User: The target is a bacterial stress-response A/B barrel domain-containing protein.

Target sequence: MQRIRISMLGTGLVFAAGVLTGWYLGTGDQQDAHALQAQAQGSGQWLAHNVYFSLKDNSPQAKARLVEACRKYLSGHEGTVFFAAGVLAEDLNRPVNDRDFDVGLHIVFKDKAAHDRYQEHPRHKQFIEENQANWKKVRVFDSYVTPKP

Starting minibinder: NNETFPQAVRRERDLLSQALVRAPMTGSQADMDEAMERALDLAEVFPQVSPADRRSIIEVVENGVDGVNADSDFGRRLQAVLDSLRAQ

Computed backbone of the complex, before any changes:
């Protein structure tokens, strides 16, 4: 049997693109507009990171192992304001419910920078290495969210 | 060794499945290039693949498409592979 070997091309290009979209009104004290915008940017929006895993083996035991792995490797990262992991709510089956997953992971970060550090963290890489063999597919939904005081 | 063509196809299908899960998760260009190369390699031999194995390869690529941003370059290329496989 043949395996076609195709080597990579040698040009990698990495761009980091950040867009600052925070706006505040009402200047009239000693703070300048830049300081107010920077403060609002840091406190104005969180990043909700929601991940849905479909498993090859989706037995109750396999789901529990992945939920525990999420807790072990993915909880407690710097800048996390909310963490939860669990299984599909089998008793919620309205037509609008997307039920095409087995395990849900829900992390809210205080900002994009916290999410980016999490994404590159060695524990995140170890989580993937130890668990990816049982993943059929993974869907990720990221939202900037404005918390209610 | 004594690997048959169908056994090699299934091995490469399973490697493709893992690559398609890993590449969007890591975001590295090397991982995305590997996943695409594996997809294209299987697409090249697809006419010689049994009907049952064709269906399983299509399912792996469908699951991969579900796990990627359709607007990304990688997502568009993977969808093109899927469309090509389905046309056969």
């Amino acid at each position: 049997m043949q395996r076609i070997r195709i080597s990579m091309l040698g040009t990698g290009l990495v761009f980091a693109a950040g867009v600052l979209t925070g706006w505040y009104l009402g200047t009239g004290d000693q703070q300048d507009a830049h300081a107010l915008q920077a403060q609002a940017q840091g406190s104005g929006q969180w990043l909700a990171h929601n991940v849905y895993f479909s498993l090859k083996d989706n037995s109750p035991q396999a789901k529990a192992r992945l939920v525990e792995a999420c807790r072990k490797y993915l909880s407690g990262h710097e800048g996390t304001v909310f963490f939860a992991a669990g299984v599909l709510a089998e008793d919620l089956n309205r037509p609008v419910n997307d039920r095409d997953f087995d395990v849900g992971l829900h992390i809210v970060f205080k900002d994009k920078a916290a999410h980016d550090r999490y994404q590159e963290h060695p524990r995140h890489k170890q989580f993937i290495e130890e668990n990816q063999a049982n993943w059929k597919k993974v869907r990720v939904f990221d939202s900037y969210v404005t918390p209610k005081p | 060794n004594n690997e048959t063509f169908p056994q090699a196809v299934r091995r490469e299908r399973d490697l493709l499945s893992q690559a398609l899960v890993r590449a969007p998760m890591t975001g590295s260009q090397a991982d995305m290039d590997e996943a695409m190369e594996r997809a294209l390699d299987l697409a090249e031999v697809f006419p010689q693949v049994s009907p049952a194995d064709r269906r399983s390869i299509i399912e792996v690529v469908e699951n991969g498409v579900d796990g990627v941003n359709a607007d990304s370059d990688f997502g568009r290329r993977l969808q093109a592979v899927l469309d090509s496989l389905r046309a056969q």

Every gain, loss or lack of change described here, like every structure, is a computational estimate rather than a measurement.

What does the binder mutation D41E do in the first trial?

Expert: Binder Asp41, in helix 2, has no lasting contact with the target. Predicted affinity holds about level, so the starting design remains the current lead. Glu41 reaches target Ile4 and Ile6 in a shifted pose, but a charged side chain probably gains little against hydrophobic ones.

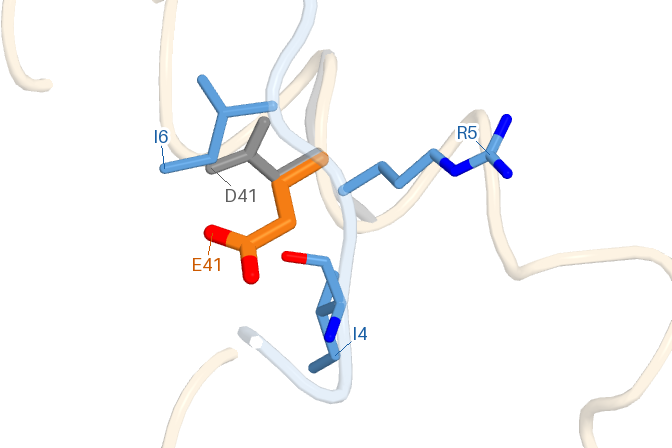
D41E near target Ile4, Arg5 and Ile6, with the old side chain gray, the new one orange and target residues blue. Here and below, any dashes link polar atoms that lie close in one sampled model; the text goes by what most predictions agree on, which may be fewer bonds.

User: What about N63D+D66R, in helix 3?

Expert: Binder Asn63 rests against target Lys136 and Lys137, while Asp66 forms a salt bridge with Lys137 near the target's like-charged Asp100. Predicted affinity falls sharply. The binder moves, pairing its Asp63 with Lys137 and its Arg66 with Asp100. These favorable-looking salt bridges do not explain the loss.

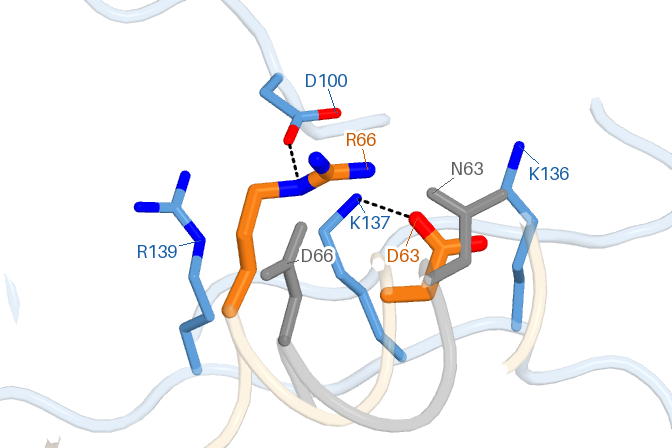
N63D+D66R with target Asp100, Lys136, Lys137 and Arg139.

User: And N63H+D66M at the same positions?

Expert: This replaces the same partners of target Lys136 and Lys137, and predicted affinity falls steeply. No reliable binding arrangement emerges. Adding bulk while removing the negative charge may suit these lysines poorly.

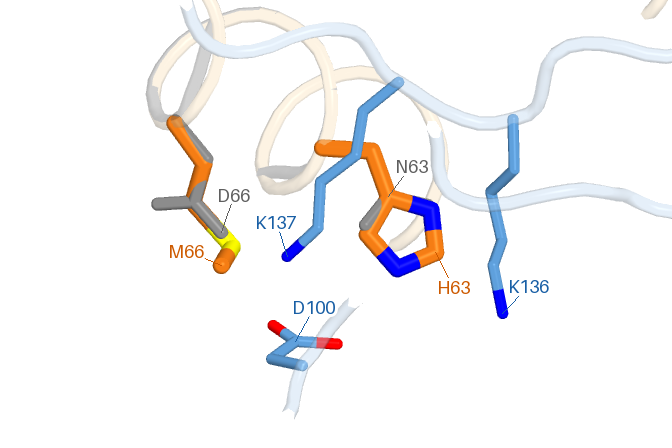
N63H+D66M laid onto the earlier pose, beside target Asp100, Lys136 and Lys137.

User: How does S17F+G67K fare?

Expert: Binder Ser17, in helix 1, grazes target Lys56, and Gly67, in helix 3, brushes target Val138 and Arg139. There is a large fall in predicted affinity, and the binder's placement becomes uncertain. Crowding by the phenylalanine or repulsion between the new lysine and Arg139 could be responsible.

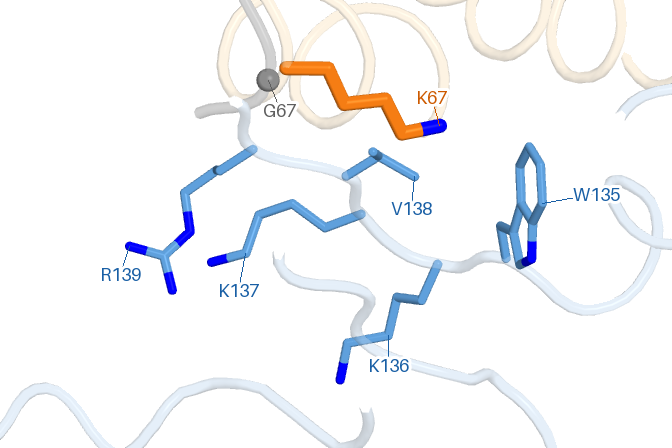
G67K beside the target stretch from Trp135 to Arg139.

User: What does N63W do alone?

Expert: Binder Asn63 lies against target Lys136 and Lys137. With tryptophan there, predicted affinity falls a long way. The complex has no dependable geometry, perhaps because the large ring cannot fit beside the lysines.

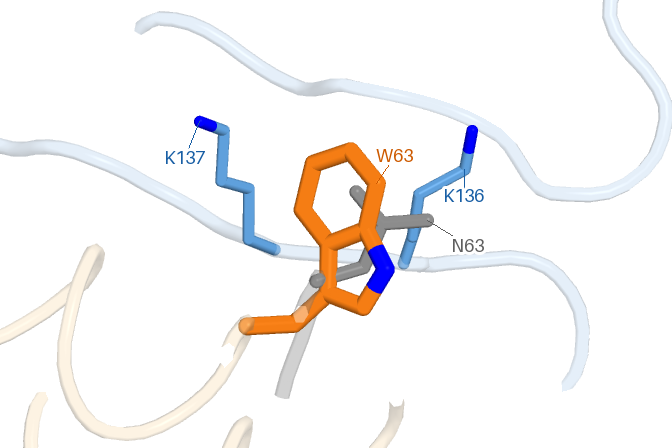
N63W with target Lys136 and Lys137.

User: What happens with V21Y+E44L?

Expert: Binder Val21, in helix 1, leans on target Trp135, while Glu44, in helix 2, has no regular target partner. Predicted affinity falls heavily, with no clear docking position. Tyrosine may be too large at 21, though this trial does not separate the mutations.

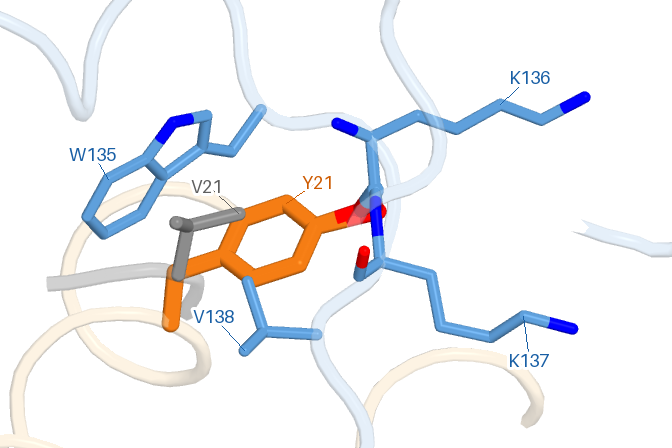
V21Y with target Trp135, Lys136, Lys137 and Val138.

User: And S17Q+D66N?

Expert: Binder Ser17 only skims target Lys56, and Asp66 pairs with target Lys137 close to Asp100. Predicted affinity rises, making this the current lead. In an adjusted pose, binder Gln17 hydrogen-bonds to Lys56 and to the backbone of target Trp135 and Lys136. Binder Asn66 still touches Lys137, without the salt bridge or the repulsion from Asp100. Elsewhere, binder Gln18 gains packing and hydrogen bonds with target Gln132, while binder Asn63 leaves Lys136. The longer polar reach at 17 plausibly helps, but the gain belongs to the pair.

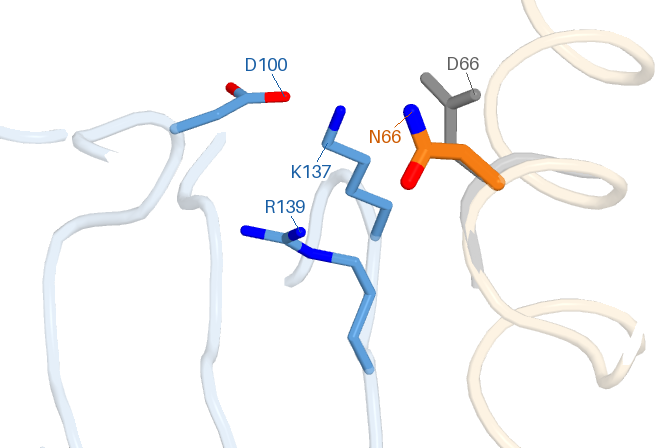
D66N with target Asp100, Lys137 and Arg139, the old binder laid onto the new pose.

User: What comes of M32V+D73L?

Expert: Neither binder Met32, in helix 2, nor Asp73, in helix 4, consistently touches the target. Predicted affinity falls far below the current lead's. The replacements find no steady partners either, but the pose changes: binder Gln18 loses packing and a hydrogen bond with target Gln132, and binder Arg22 leaves target Ile128. The effect may be indirect, through the arrangement of the binder's helices.

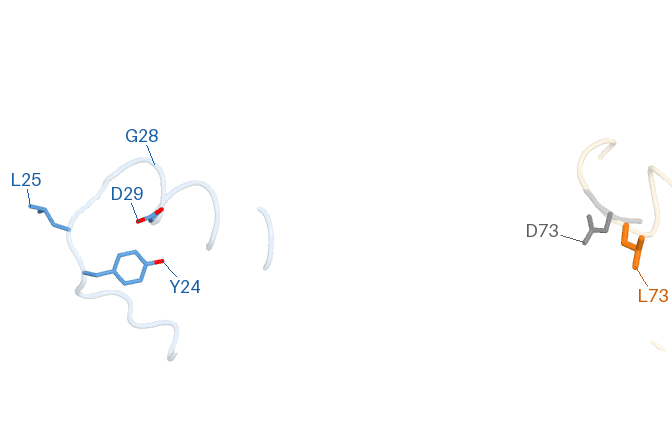
D73L with target Tyr24, Leu25, Gly28 and Asp29.

User: How about V21N+N66E?

Expert: Binder Val21 sits against target Trp135 and Val138, and Asn66 against target Lys137. The pair brings a rise in predicted affinity and is carried into the current lead. Binder Asn21 hydrogen-bonds to the Trp135 backbone while nestling against Trp135, Lys137 and Val138. Binder Glu66 restores the Lys137 salt bridge, though near target Asp100. As the pose moves, binder Gln17 loses its bond to Trp135, and binder Gln18 its hydrogen bonds to target Gln132. The new polar contacts presumably outweigh those losses.

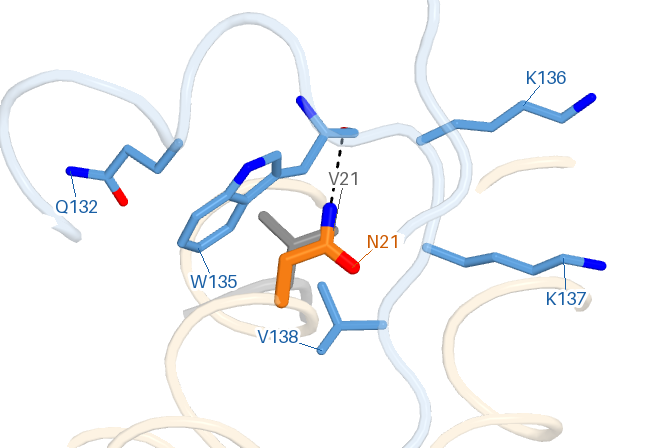
V21N with target Gln132 and Trp135 through Val138.

User: What does N21E do?

Expert: Binder Asn21 bonds to the backbone of target Trp135. Predicted affinity falls sharply with glutamate, and the binder cannot be placed reliably. An amide can donate a hydrogen bond to a backbone carbonyl, whereas a carboxylate cannot and is costly to bury, which may explain the result.

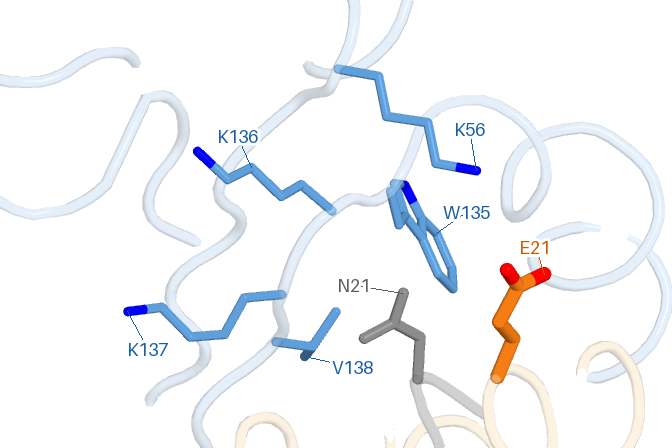
N21E with target Lys56 and Trp135 through Val138.

User: And N21A+M32A?

Expert: Binder Asn21 contacts target Trp135, Lys137 and Val138, while binder Met32 has no stable target contact. Here predicted affinity falls. The pose shifts, and Ala21 keeps only the packing against Trp135. The lost hydrogen bond and smaller surface probably matter, although M32A may contribute.

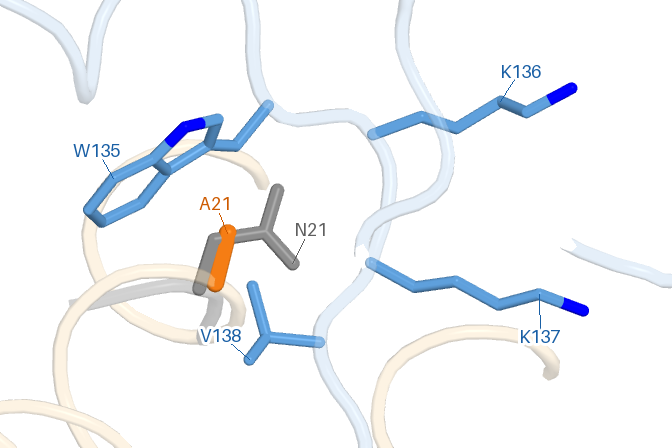
N21A with target Trp135 through Val138, the old binder laid onto the new pose.

User: What is the effect of Q18H+E59W?

Expert: Binder Gln18, in helix 1, rests on target Gln132, and Glu59, in helix 3, just reaches target Lys136. The fall in predicted affinity is large. His18 meets target Gln132 and Ala133, and Trp59 lies against Lys136, but the binder moves and its Asn21 loses target Lys137. The rings may push it out of a better fit.

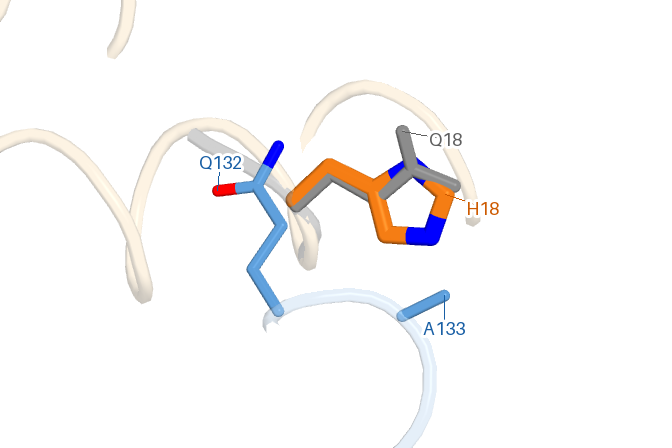
Q18H with target Gln132 and Ala133, the old binder laid onto the new pose.

User: How does P24V fare?

Expert: Binder Pro24, in helix 1, touches Val138 on a target strand. Predicted affinity rises, and this variant becomes the current lead. Val24 has the same partner, so the contacts alone give no explanation. Its branched side chain may fit that hydrophobic spot better, or removing proline may relax the helix.

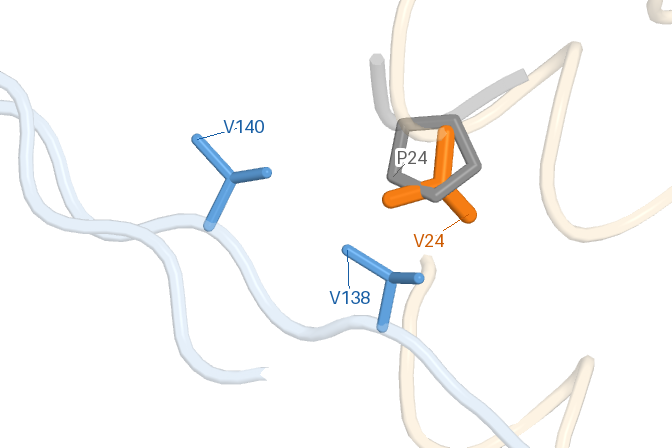
P24V with target Val138 and Val140.

User: What about Q17S+N21Y?

Expert: Binder Gln17 hydrogen-bonds to target Lys56 and the Lys136 backbone, and Asn21 to the target's Trp135 backbone. Predicted affinity falls steeply, leaving no trustworthy pose. Serine is probably too short for glutamine's bonds, and tyrosine may again crowd position 21.

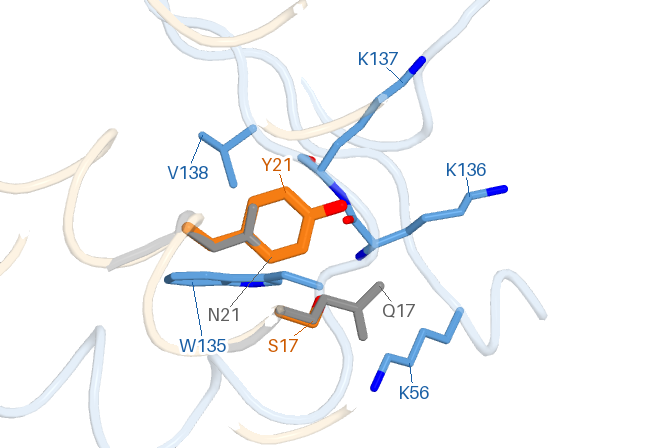
Q17S+N21Y laid onto the earlier pose, with target Lys56 and Trp135 through Val138.

User: And E66P?

Expert: Binder Glu66 lies against target Lys137 and Arg139, forming a salt bridge with the lysine. This mutation makes predicted affinity fall. Pro66 retains only Arg139, although binder Asn21 gains a hydrogen bond to the target's Val138 backbone. Losing Lys137 altogether is a likely cost, and proline may also strain helix 3.

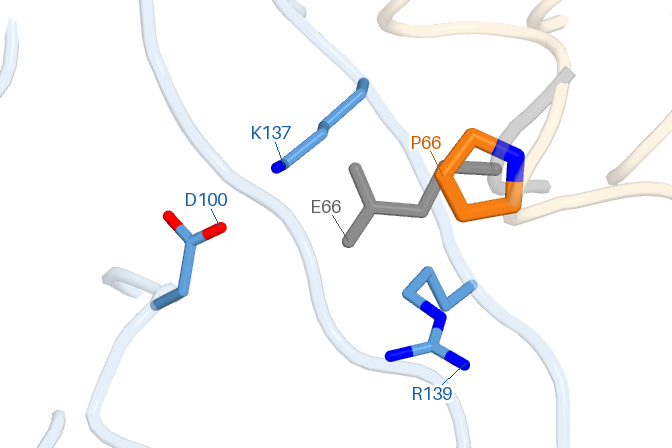
E66P with target Asp100, Lys137 and Arg139.

User: What does T26S change?

Expert: Binder Thr26, in helix 1, lightly brushes target Gln119 and Ile128. Predicted affinity is essentially unchanged, so the current lead keeps threonine. The Ser26 backbone hydrogen-bonds to Gln119, and binder Asn21 adds a bond to the target's Lys136 backbone, without evident benefit. Threonine's extra methyl group seems to matter little.

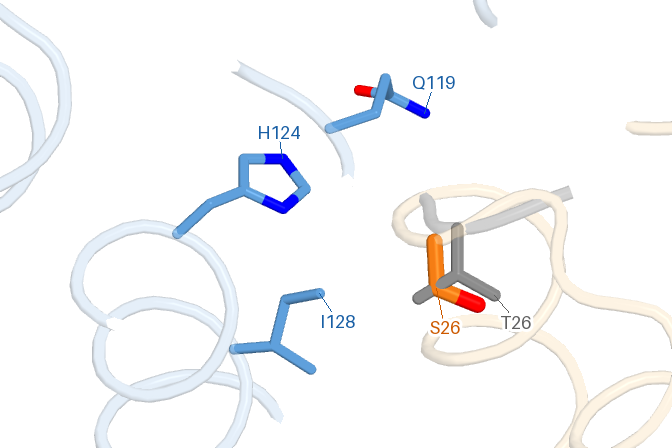
T26S with target Gln119, His124 and Ile128.

User: How does N21V+D83E turn out?

Expert: Binder Asn21 holds the backbone of target Trp135, while Asp83, in helix 4, has no persistent target contact. Predicted affinity falls. Glu83 finds no partner either, and Val21 keeps the packing but lacks the hydrogen bond. In the altered pose, binder Gln17 loses its bonds to target Lys56 and Lys136, and binder Arg22 its bond to target Gln132. Asn21 may therefore help position its neighbors in helix 1.

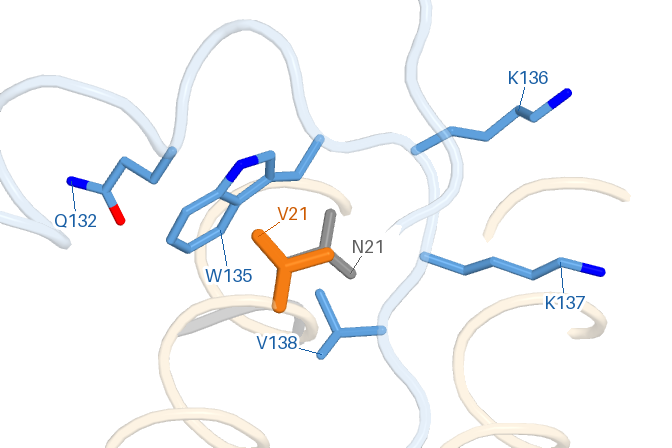
N21V with target Gln132 and Trp135 through Val138, the old binder laid onto the new pose.

User: What happens with Q18R+G67I?

Expert: Binder Gln18 contacts target Gln132, and Gly67 grazes target Val138 and Arg139. Predicted affinity falls by a wide margin. Arg18 touches target Gln132 and Ala133, and Ile67 target Lys137 and Arg139. Binder Asn21 gains a bond to the Val138 backbone and Val24 reaches target Val140, while binder Arg22 loses its bond to Gln132. These contacts do not readily explain so large a loss.

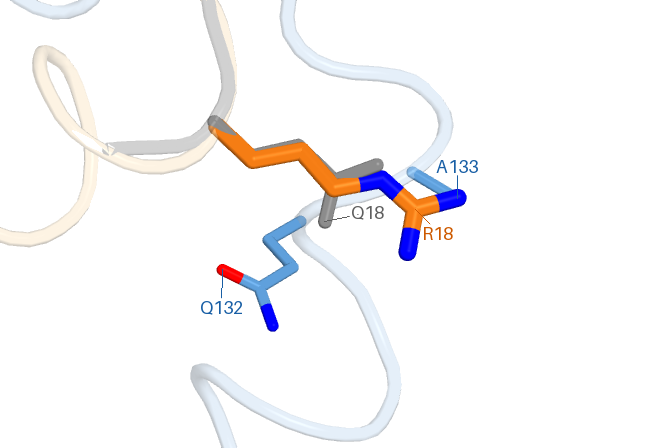
Q18R with target Gln132 and Ala133, the old binder laid onto the new pose.

User: And N21V+E66D?

Expert: Binder Asn21 bonds to the target's Trp135 backbone, and Glu66 spans target Lys137 and Arg139. The result is a fall in predicted affinity. Val21 packs without the hydrogen bond, while Asp66 keeps the Lys137 salt bridge but misses Arg139. The binder shifts, its Gln17 losing the bonds to target Lys56 and Lys136 and its Gln18 leaving target Gln132. The resemblance to N21V+D83E suggests that valine is at least partly responsible.

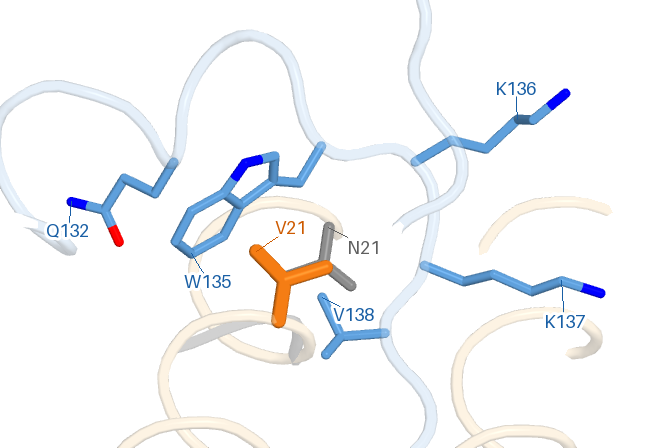
N21V beside target Gln132 and Trp135 through Val138, with the old binder overlaid on the new pose.

User: Which design is best overall?

Expert: It is the current lead, S17Q+V21N+P24V+D66E relative to the start. Its predicted affinity is far higher than the starting design's, and its interface is modelled with confidence.

Final sequence: NNETFPQAVRRERDLLQQALNRAVMTGSQADMDEAMERALDLAEVFPQVSPADRRSIIEVVENGVEGVNADSDFGRRLQAVLDSLRAQ

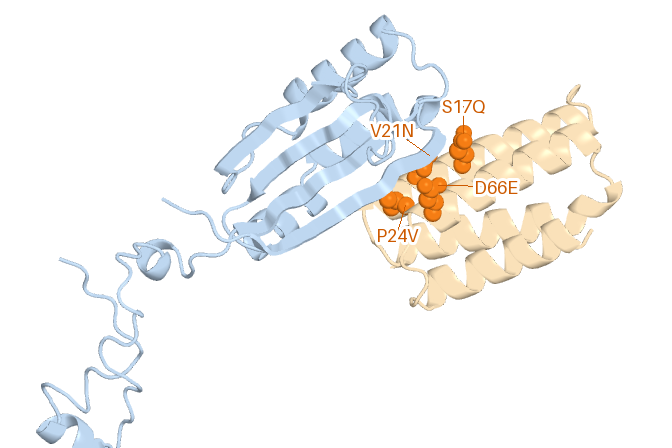
The final complex, with the target pale blue, the binder pale orange and side chains that differ from the start as orange spheres.

User: What does this target want from a binder?

Expert: The predictions favor neutral amides in helix 1 that bond to the target's backbone: Gln17 to Lys136, also reaching target Lys56, and Asn21 to Trp135. Beside them, they favor hydrophobic packing, with binder Val24 on target Val138. Binder Met25, never varied, lies against target Phe53, Phe127, Ile128 and Trp135. Binder Gln18 and Arg22 engage the target helix bearing Ile128 and Gln132. In helix 3, the favored design sets a compact Asn63 against target Lys137 and an acidic Glu66 across target Lys137 and Arg139.

The predictions disfavor glutamate at binder position 21, tryptophan at 63 and proline at 66. Paired mutations also argue, less directly, against tyrosine, valine or alanine at 21 and bulkier residues at 18 and 67. Even positions without steady target contacts call for care, since changing them can move the modelled interface.